Student: What chemical problem does this site on the holo-[acyl-carrier-protein] synthase of a Clostridiaceae bacterium pose for a nanobody?

Tutor: It combines strands and a helix, mixing hydrophobic side chains with polar groups. A binder has to cover the greasy surface while replacing the hydrogen bonds those polar groups make with water. All the structures and binding outcomes we discuss are computed, not measured.

Student: The target sequence is: MKVYTGTDIVQVSRIKNAIMTSKESFLDKVYTKKEQDYCNSKRAHMYESYAARFAVKEAVSKALGTGIGSDVGLLDVEVVNGERGKPNLILRGKAMELYNSLNIFSSDISISHTSENAIAFVVMIGE

The starting nanobody is: QVQLQESGGGLVQAGGSLRLSCAASGSFYGPEASGWYRQAPGKEREFVATITSGGSTKYADSVKGRFTISRDNAKNTVYLQMNSLKPEDTAVYYCAVIVRLSPNSTIKAEYWGQGTQVTVSS

How do they meet?

Tutor: Through the binder's CDR3 loop. Numbering runs sequentially along each chain, with no antibody scheme. The backbones of binder Asn104, Thr106, Lys108 and Glu110 pair with those of target Ser107, Leu89 and Leu91, while binder Ile107 nestles against target Leu89, Leu91 and Tyr99. Each step mutates the incumbent, the best binder so far.

Student: How does the CDR3 variant Asn104→Ser + Ser105→Val + Glu110→Leu stack up against the incumbent on binding?

Tutor: Behind it, by prediction. Valine lacks the hydroxyl that bonds to target Tyr99 and Ser107, and leucine cannot keep the salt bridge to target Arg92. Either loss could matter, but the variant has no reliable pose to show its new contacts.

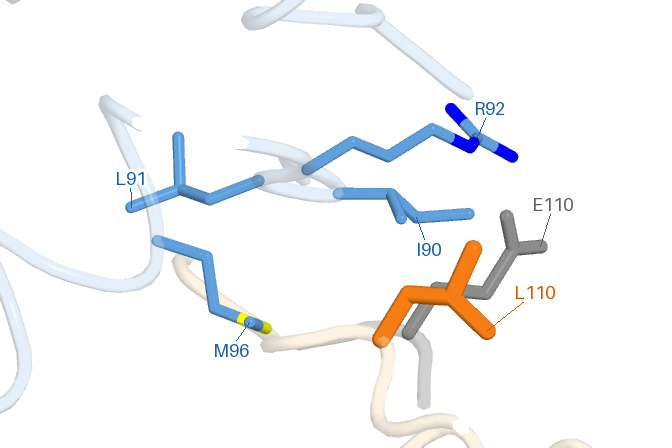
Glu110→Leu, with the old side chain gray, the new one orange, and target Ile90, Leu91, Arg92 and Met96 blue. In every panel, a dashed line is a polar contact in that particular model; the description keeps to bonds found in a majority of the models.

Student: Would Leu101→Asn + Ser105→Thr + Thr106→Pro make binding worse or better?

Tutor: Worse, in the model. Binder Leu101 rests on target Tyr99, and binder Thr106 pairs with target Leu89. Proline has no amide hydrogen and restricts the backbone, so it may disrupt that pairing, though the new geometry is uncertain.

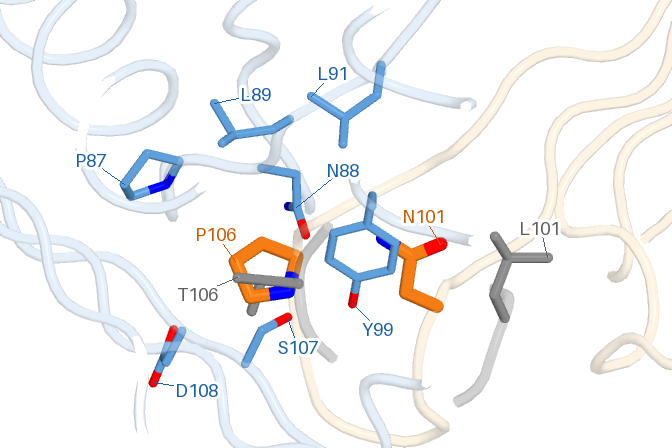
Thr106→Pro + Leu101→Asn, overlaid on the incumbent's pose near target Leu89, Tyr99 and Asp108.

Student: Is binding better after Ser105→Thr + Ile107→Asn + Lys108→Asp, or not?

Tutor: No, it is predicted to be worse. Asparagine puts a polar amide where isoleucine meets the target's leucines, and aspartate shortens the side chain lying on target Asn88 and reverses its charge. Without a trustworthy pose, both are only suspects.

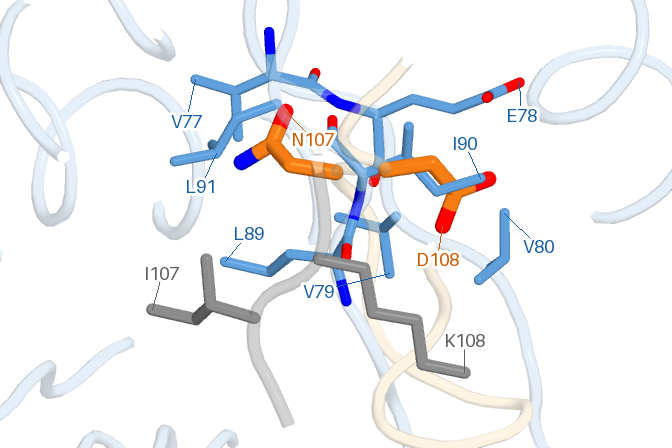
Ile107→Asn + Lys108→Asp, overlaid on the incumbent's pose near target Val80, Leu89, Ile90 and Leu91.

Student: Is Pro103→Ala + Glu110→Leu + Tyr111→Phe an upgrade?

Tutor: No, a predicted downgrade. The proline only grazes target Phe105, but the other mutations remove the charge facing target Arg92 and a hydroxyl that probably bonds to target Asn100. Where this variant sits is unresolved.

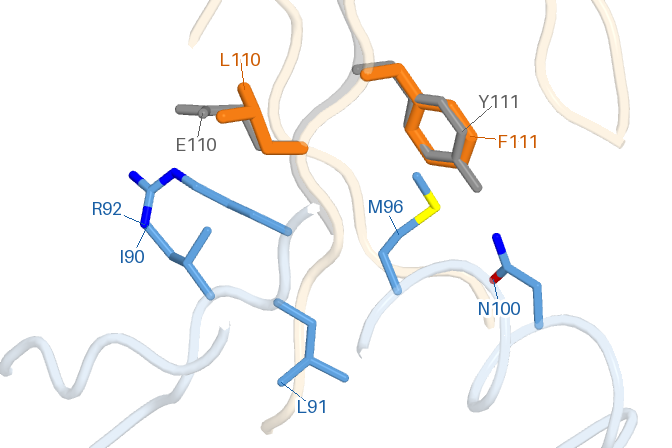
Glu110→Leu + Tyr111→Phe beside target Arg92, Met96 and Asn100.

Student: Is Asn104→Phe alone an improvement or a regression?

Tutor: A computed regression. The asparagine uses its backbone to bond to target Ser106 and Ser107. Phenylalanine could in principle do likewise, and with no dependable pose, the contacts don't explain the result.

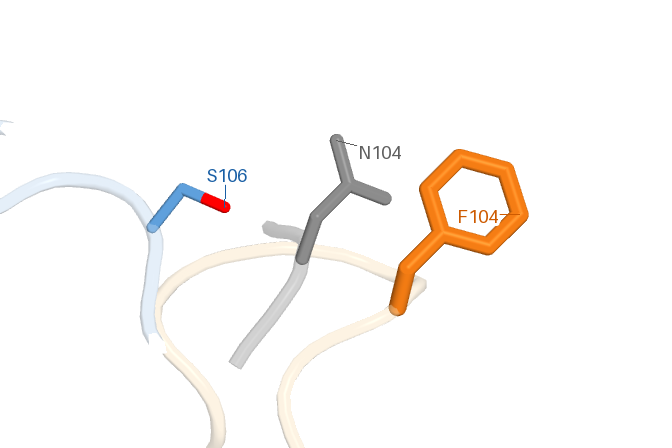
Asn104→Phe beside target Ser106.

Student: How does Leu101→Val + Asn104→Tyr + Ile107→Met compare with the incumbent?

Tutor: It is predicted to fall behind, so the starting design stays. Valine may not reach target Tyr99 as leucine does, and flexible methionine may fit target Leu89 and Leu91 less snugly than isoleucine. This complex is also too uncertain to assign blame.

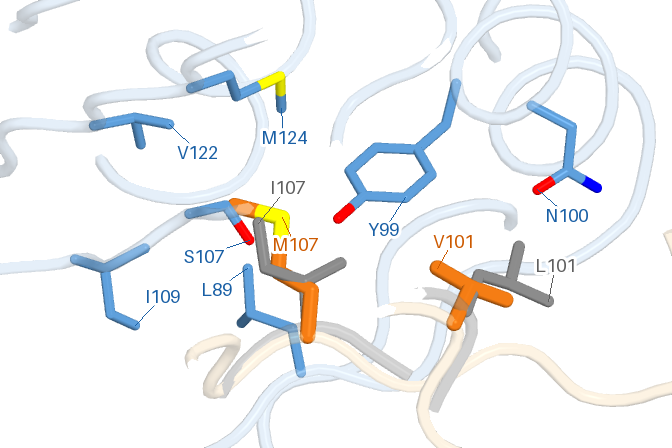
Ile107→Met + Leu101→Val near target Leu89, Tyr99 and Met124.

Student: Would Ser105→Thr + Thr106→Val + Lys108→Met make binding worse or better?

Tutor: Far better, by prediction, and this becomes the incumbent. Binder Val106 trades a hydrogen bond to target Asp108 for packing against target Asn88, Ser107, Asp108 and Ile109. Binder Met108 lies on target Ile90, whereas lysine lies on target Asn88. Both keep their backbone pairing. Binder Thr105 bonds to target Ser107, though here not to Tyr99. Elsewhere, binder Ile98 and Arg100 now reach target Ile90 and Asn88, respectively.

Beta-branched residues favor extended strands, and methionine suits a hydrophobic neighbor. That may explain the gain, but no mutation is isolated.

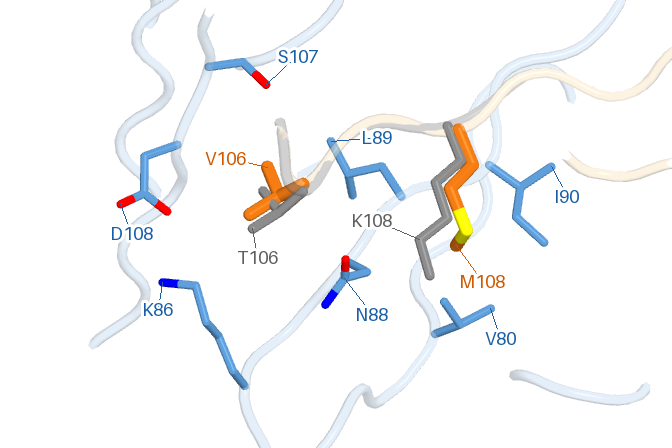
Thr106→Val + Lys108→Met near target Asn88, Leu89, Ile90 and Asp108.

Student: Is binding better after Ser56→Thr + Asn104→Phe + Ala109→Val?

Tutor: Better, yes, in the model, and all three carry forward. Binder Val109 extends alanine's contact with target Met96 to Tyr99, although binder Tyr111 leaves that methionine. In the incumbent, Asn104 only brushes target Ser106 and Ser107; phenylalanine packs against the first and makes backbone hydrogen bonds to both. Binder position 56, in CDR2, has no steady contact either way. Since Asn104→Phe alone hurts the starting design, either its context matters or its companions outweigh it.

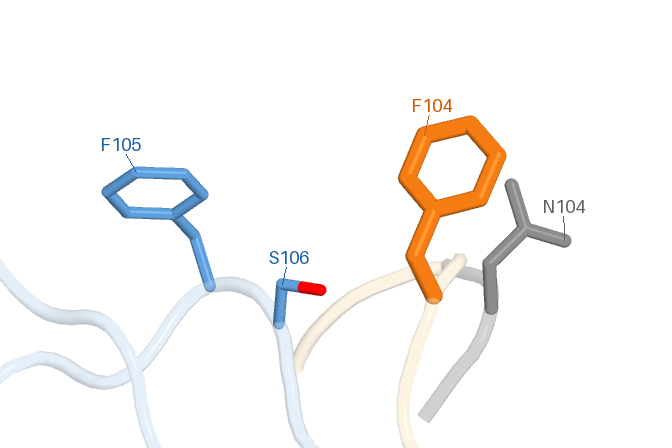
Asn104→Phe beside target Phe105 and Ser106.

Student: Is Leu101→Ile an upgrade?

Tutor: No, a modelled downgrade. Leucine skims target Tyr99 and Asn100, and isoleucine only the latter. Such faint contacts hardly explain the difference.

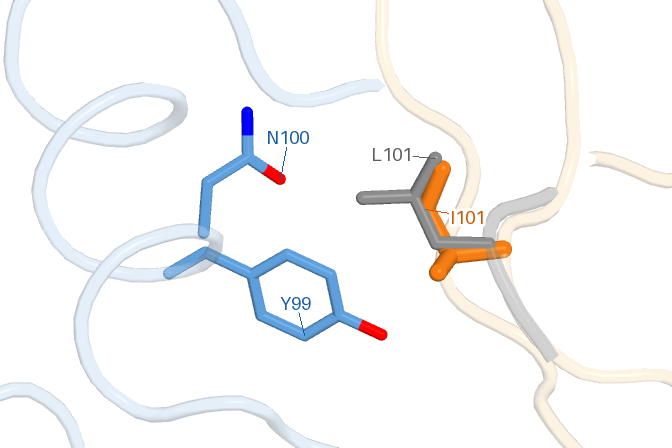
Leu101→Ile beside target Tyr99 and Asn100.

Student: Is Ser102→His + Phe104→Leu + Ile107→Leu an improvement or a regression?

Tutor: A large predicted regression. Serine's hydrogen bond to the backbone of target Phe105 gives way to one from histidine to target Ile104. Binder Leu104 loses the bonds to both target serines, and binder Thr105 loses a bond to target Tyr99 that the incumbent has regained. Binder Leu107 keeps isoleucine's partners, so the trouble may lie earlier in the loop.

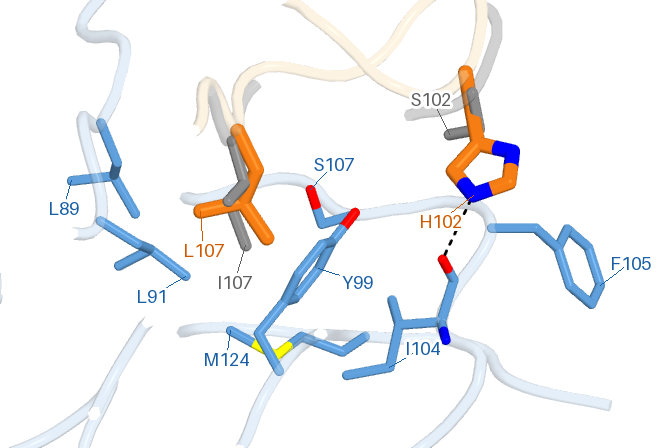
Ile107→Leu + Ser102→His near target Leu89, Tyr99, Ile104 and Phe105.

Student: How does Leu101→Asn alone stack up?

Tutor: Ahead in predicted binding, so it is kept. A glancing contact becomes a hydrogen bond to target Asn100, suggesting that an amide suits this spot. The same mutation appears in an earlier losing trio, which shows why a group's result cannot be pinned on each member.

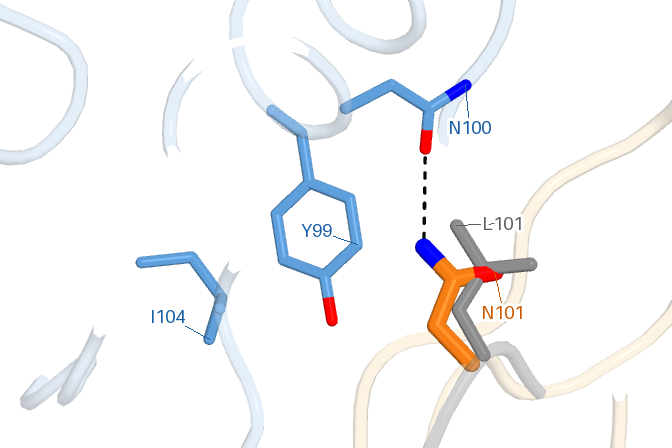
Leu101→Asn near target Tyr99, Asn100 and Ile104.

Student: Would Asn101→Val + Ser102→Ala + Phe104→Gly make binding worse or better?

Tutor: Far worse, as computed. Valine finds target Phe105 but gives up the bond to target Asn100, alanine lacks serine's bonding hydroxyl, and glycine has no steady contact. Binder Thr105 also loses its hydrogen bonds, so this whole stretch may loosen.

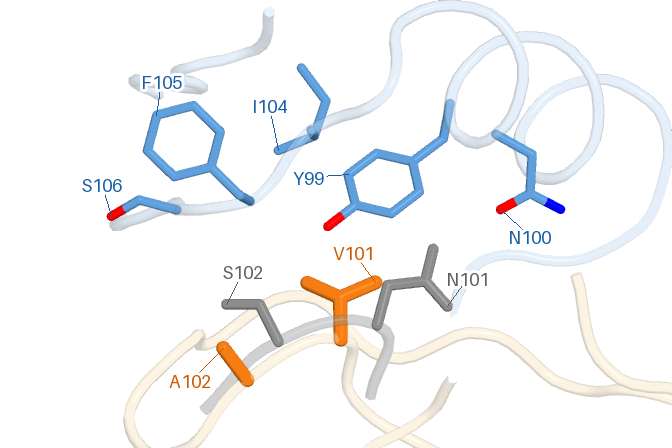
Asn101→Val + Ser102→Ala near target Asn100, Phe105 and Ser106.

Student: Is binding better after Phe104→Trp + Thr105→Pro + Tyr111→Trp?

Tutor: No, it is expected to be far worse. Binder Trp104 loses hold of the target serines, proline cannot make threonine's bonds to target Tyr99 and Ser107, and binder Trp111 touches target Asn100 without bonding. Binder Arg100 and Ser102 lose hydrogen bonds too, suggesting that the disruption spreads.

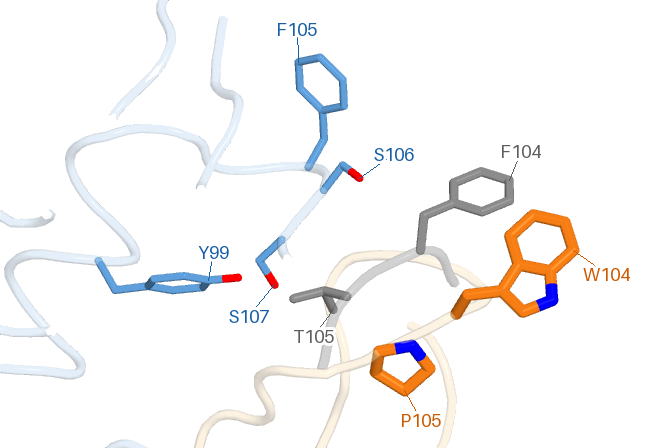
Phe104→Trp + Thr105→Pro near target Tyr99, Phe105, Ser106 and Ser107.

Student: Is Ser102→Arg + Ile107→Val + Val109→Thr an upgrade?

Tutor: No, a steep predicted downgrade. Arginine gains a salt bridge to target Glu127 but drops the bond to target Phe105. The smaller binder Val107 no longer reaches target Ser107 or Met124, and binder Thr109 brings a hydroxyl to the packing against target Met96 and Tyr99. Binder Phe104 also disengages. The new ion pair apparently cannot compensate.

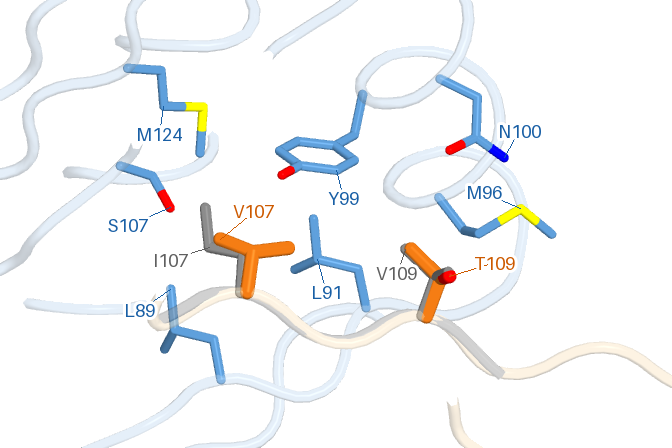
Ile107→Val + Val109→Thr near target Leu91, Met96, Tyr99 and Met124.

Student: Is Gly30→Arg + Pro31→Ile + Thr57→Ile an improvement or a regression?

Tutor: A predicted improvement, and it is kept. The first two lie in CDR1 and the third in CDR2, with no steady target contact before or after. Binder Thr105 gains packing against target Ser106 and binder Tyr111 returns to target Met96, while binder Asn101 loses its hydrogen bond. The effect may be indirect; the contacts don't settle it.

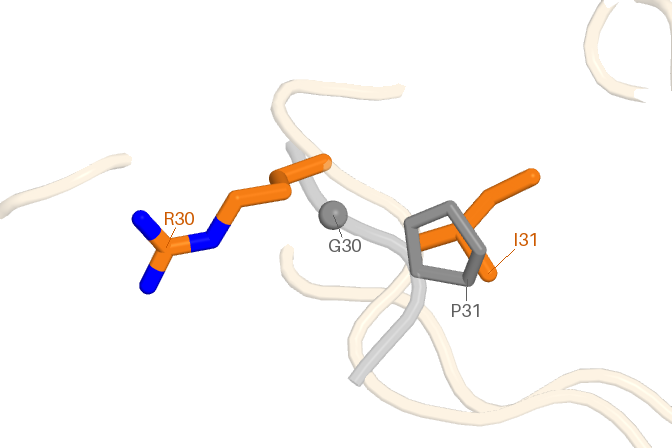
Gly30→Arg + Pro31→Ile, with no target residue near enough to draw.

Student: Which design is best overall?

Tutor: That one, predicted to bind far better than the start. It carries Gly30→Arg + Pro31→Ile + Ser56→Thr + Thr57→Ile + Leu101→Asn + Asn104→Phe + Ser105→Thr + Thr106→Val + Lys108→Met + Ala109→Val.

Its sequence is: QVQLQESGGGLVQAGGSLRLSCAASGSFYRIEASGWYRQAPGKEREFVATITSGGTIKYADSVKGRFTISRDNAKNTVYLQMNSLKPEDTAVYYCAVIVRNSPFTVIMVEYWGQGTQVTVSS

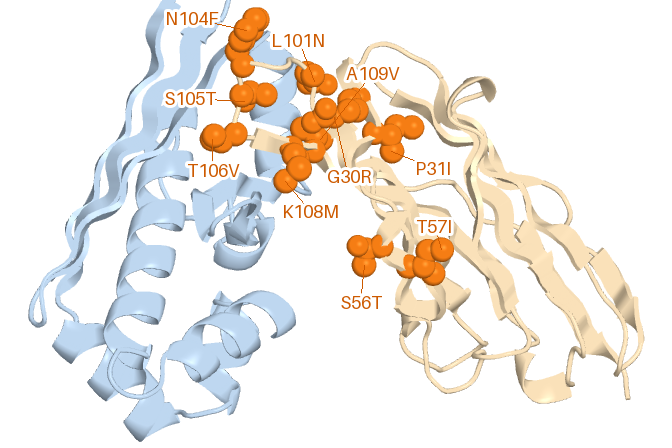
The final complex, with the target pale blue, the binder pale orange, and side chains that differ from the start as orange spheres.

Student: So what does this target want from a binder?

Tutor: The predictions favor a CDR3 whose backbone pairs with target Leu89, Leu91 and Ser107, with hydrophobic side chains at binder positions 106 to 109. Valine at 106 lies along the strands, isoleucine at 107 reaches the target's leucines and Met124, methionine at 108 covers target Ile90, and valine at 109 meets target Met96 and Tyr99.

Around that core, they favor small hydroxyl residues at binder 102 and 105, arginine at 100 for target Asn88, glutamate at 110 for target Arg92, and tyrosine at 111 for target Asn100. Asparagine beats leucine at binder 101, though its bond does not persist, and phenylalanine at 104 seems to depend on context.

They disfavor variants with proline at binder 105 or 106, a replacement for Ile107, or fewer of those polar partners, although each of these warnings comes from mutations made in combination.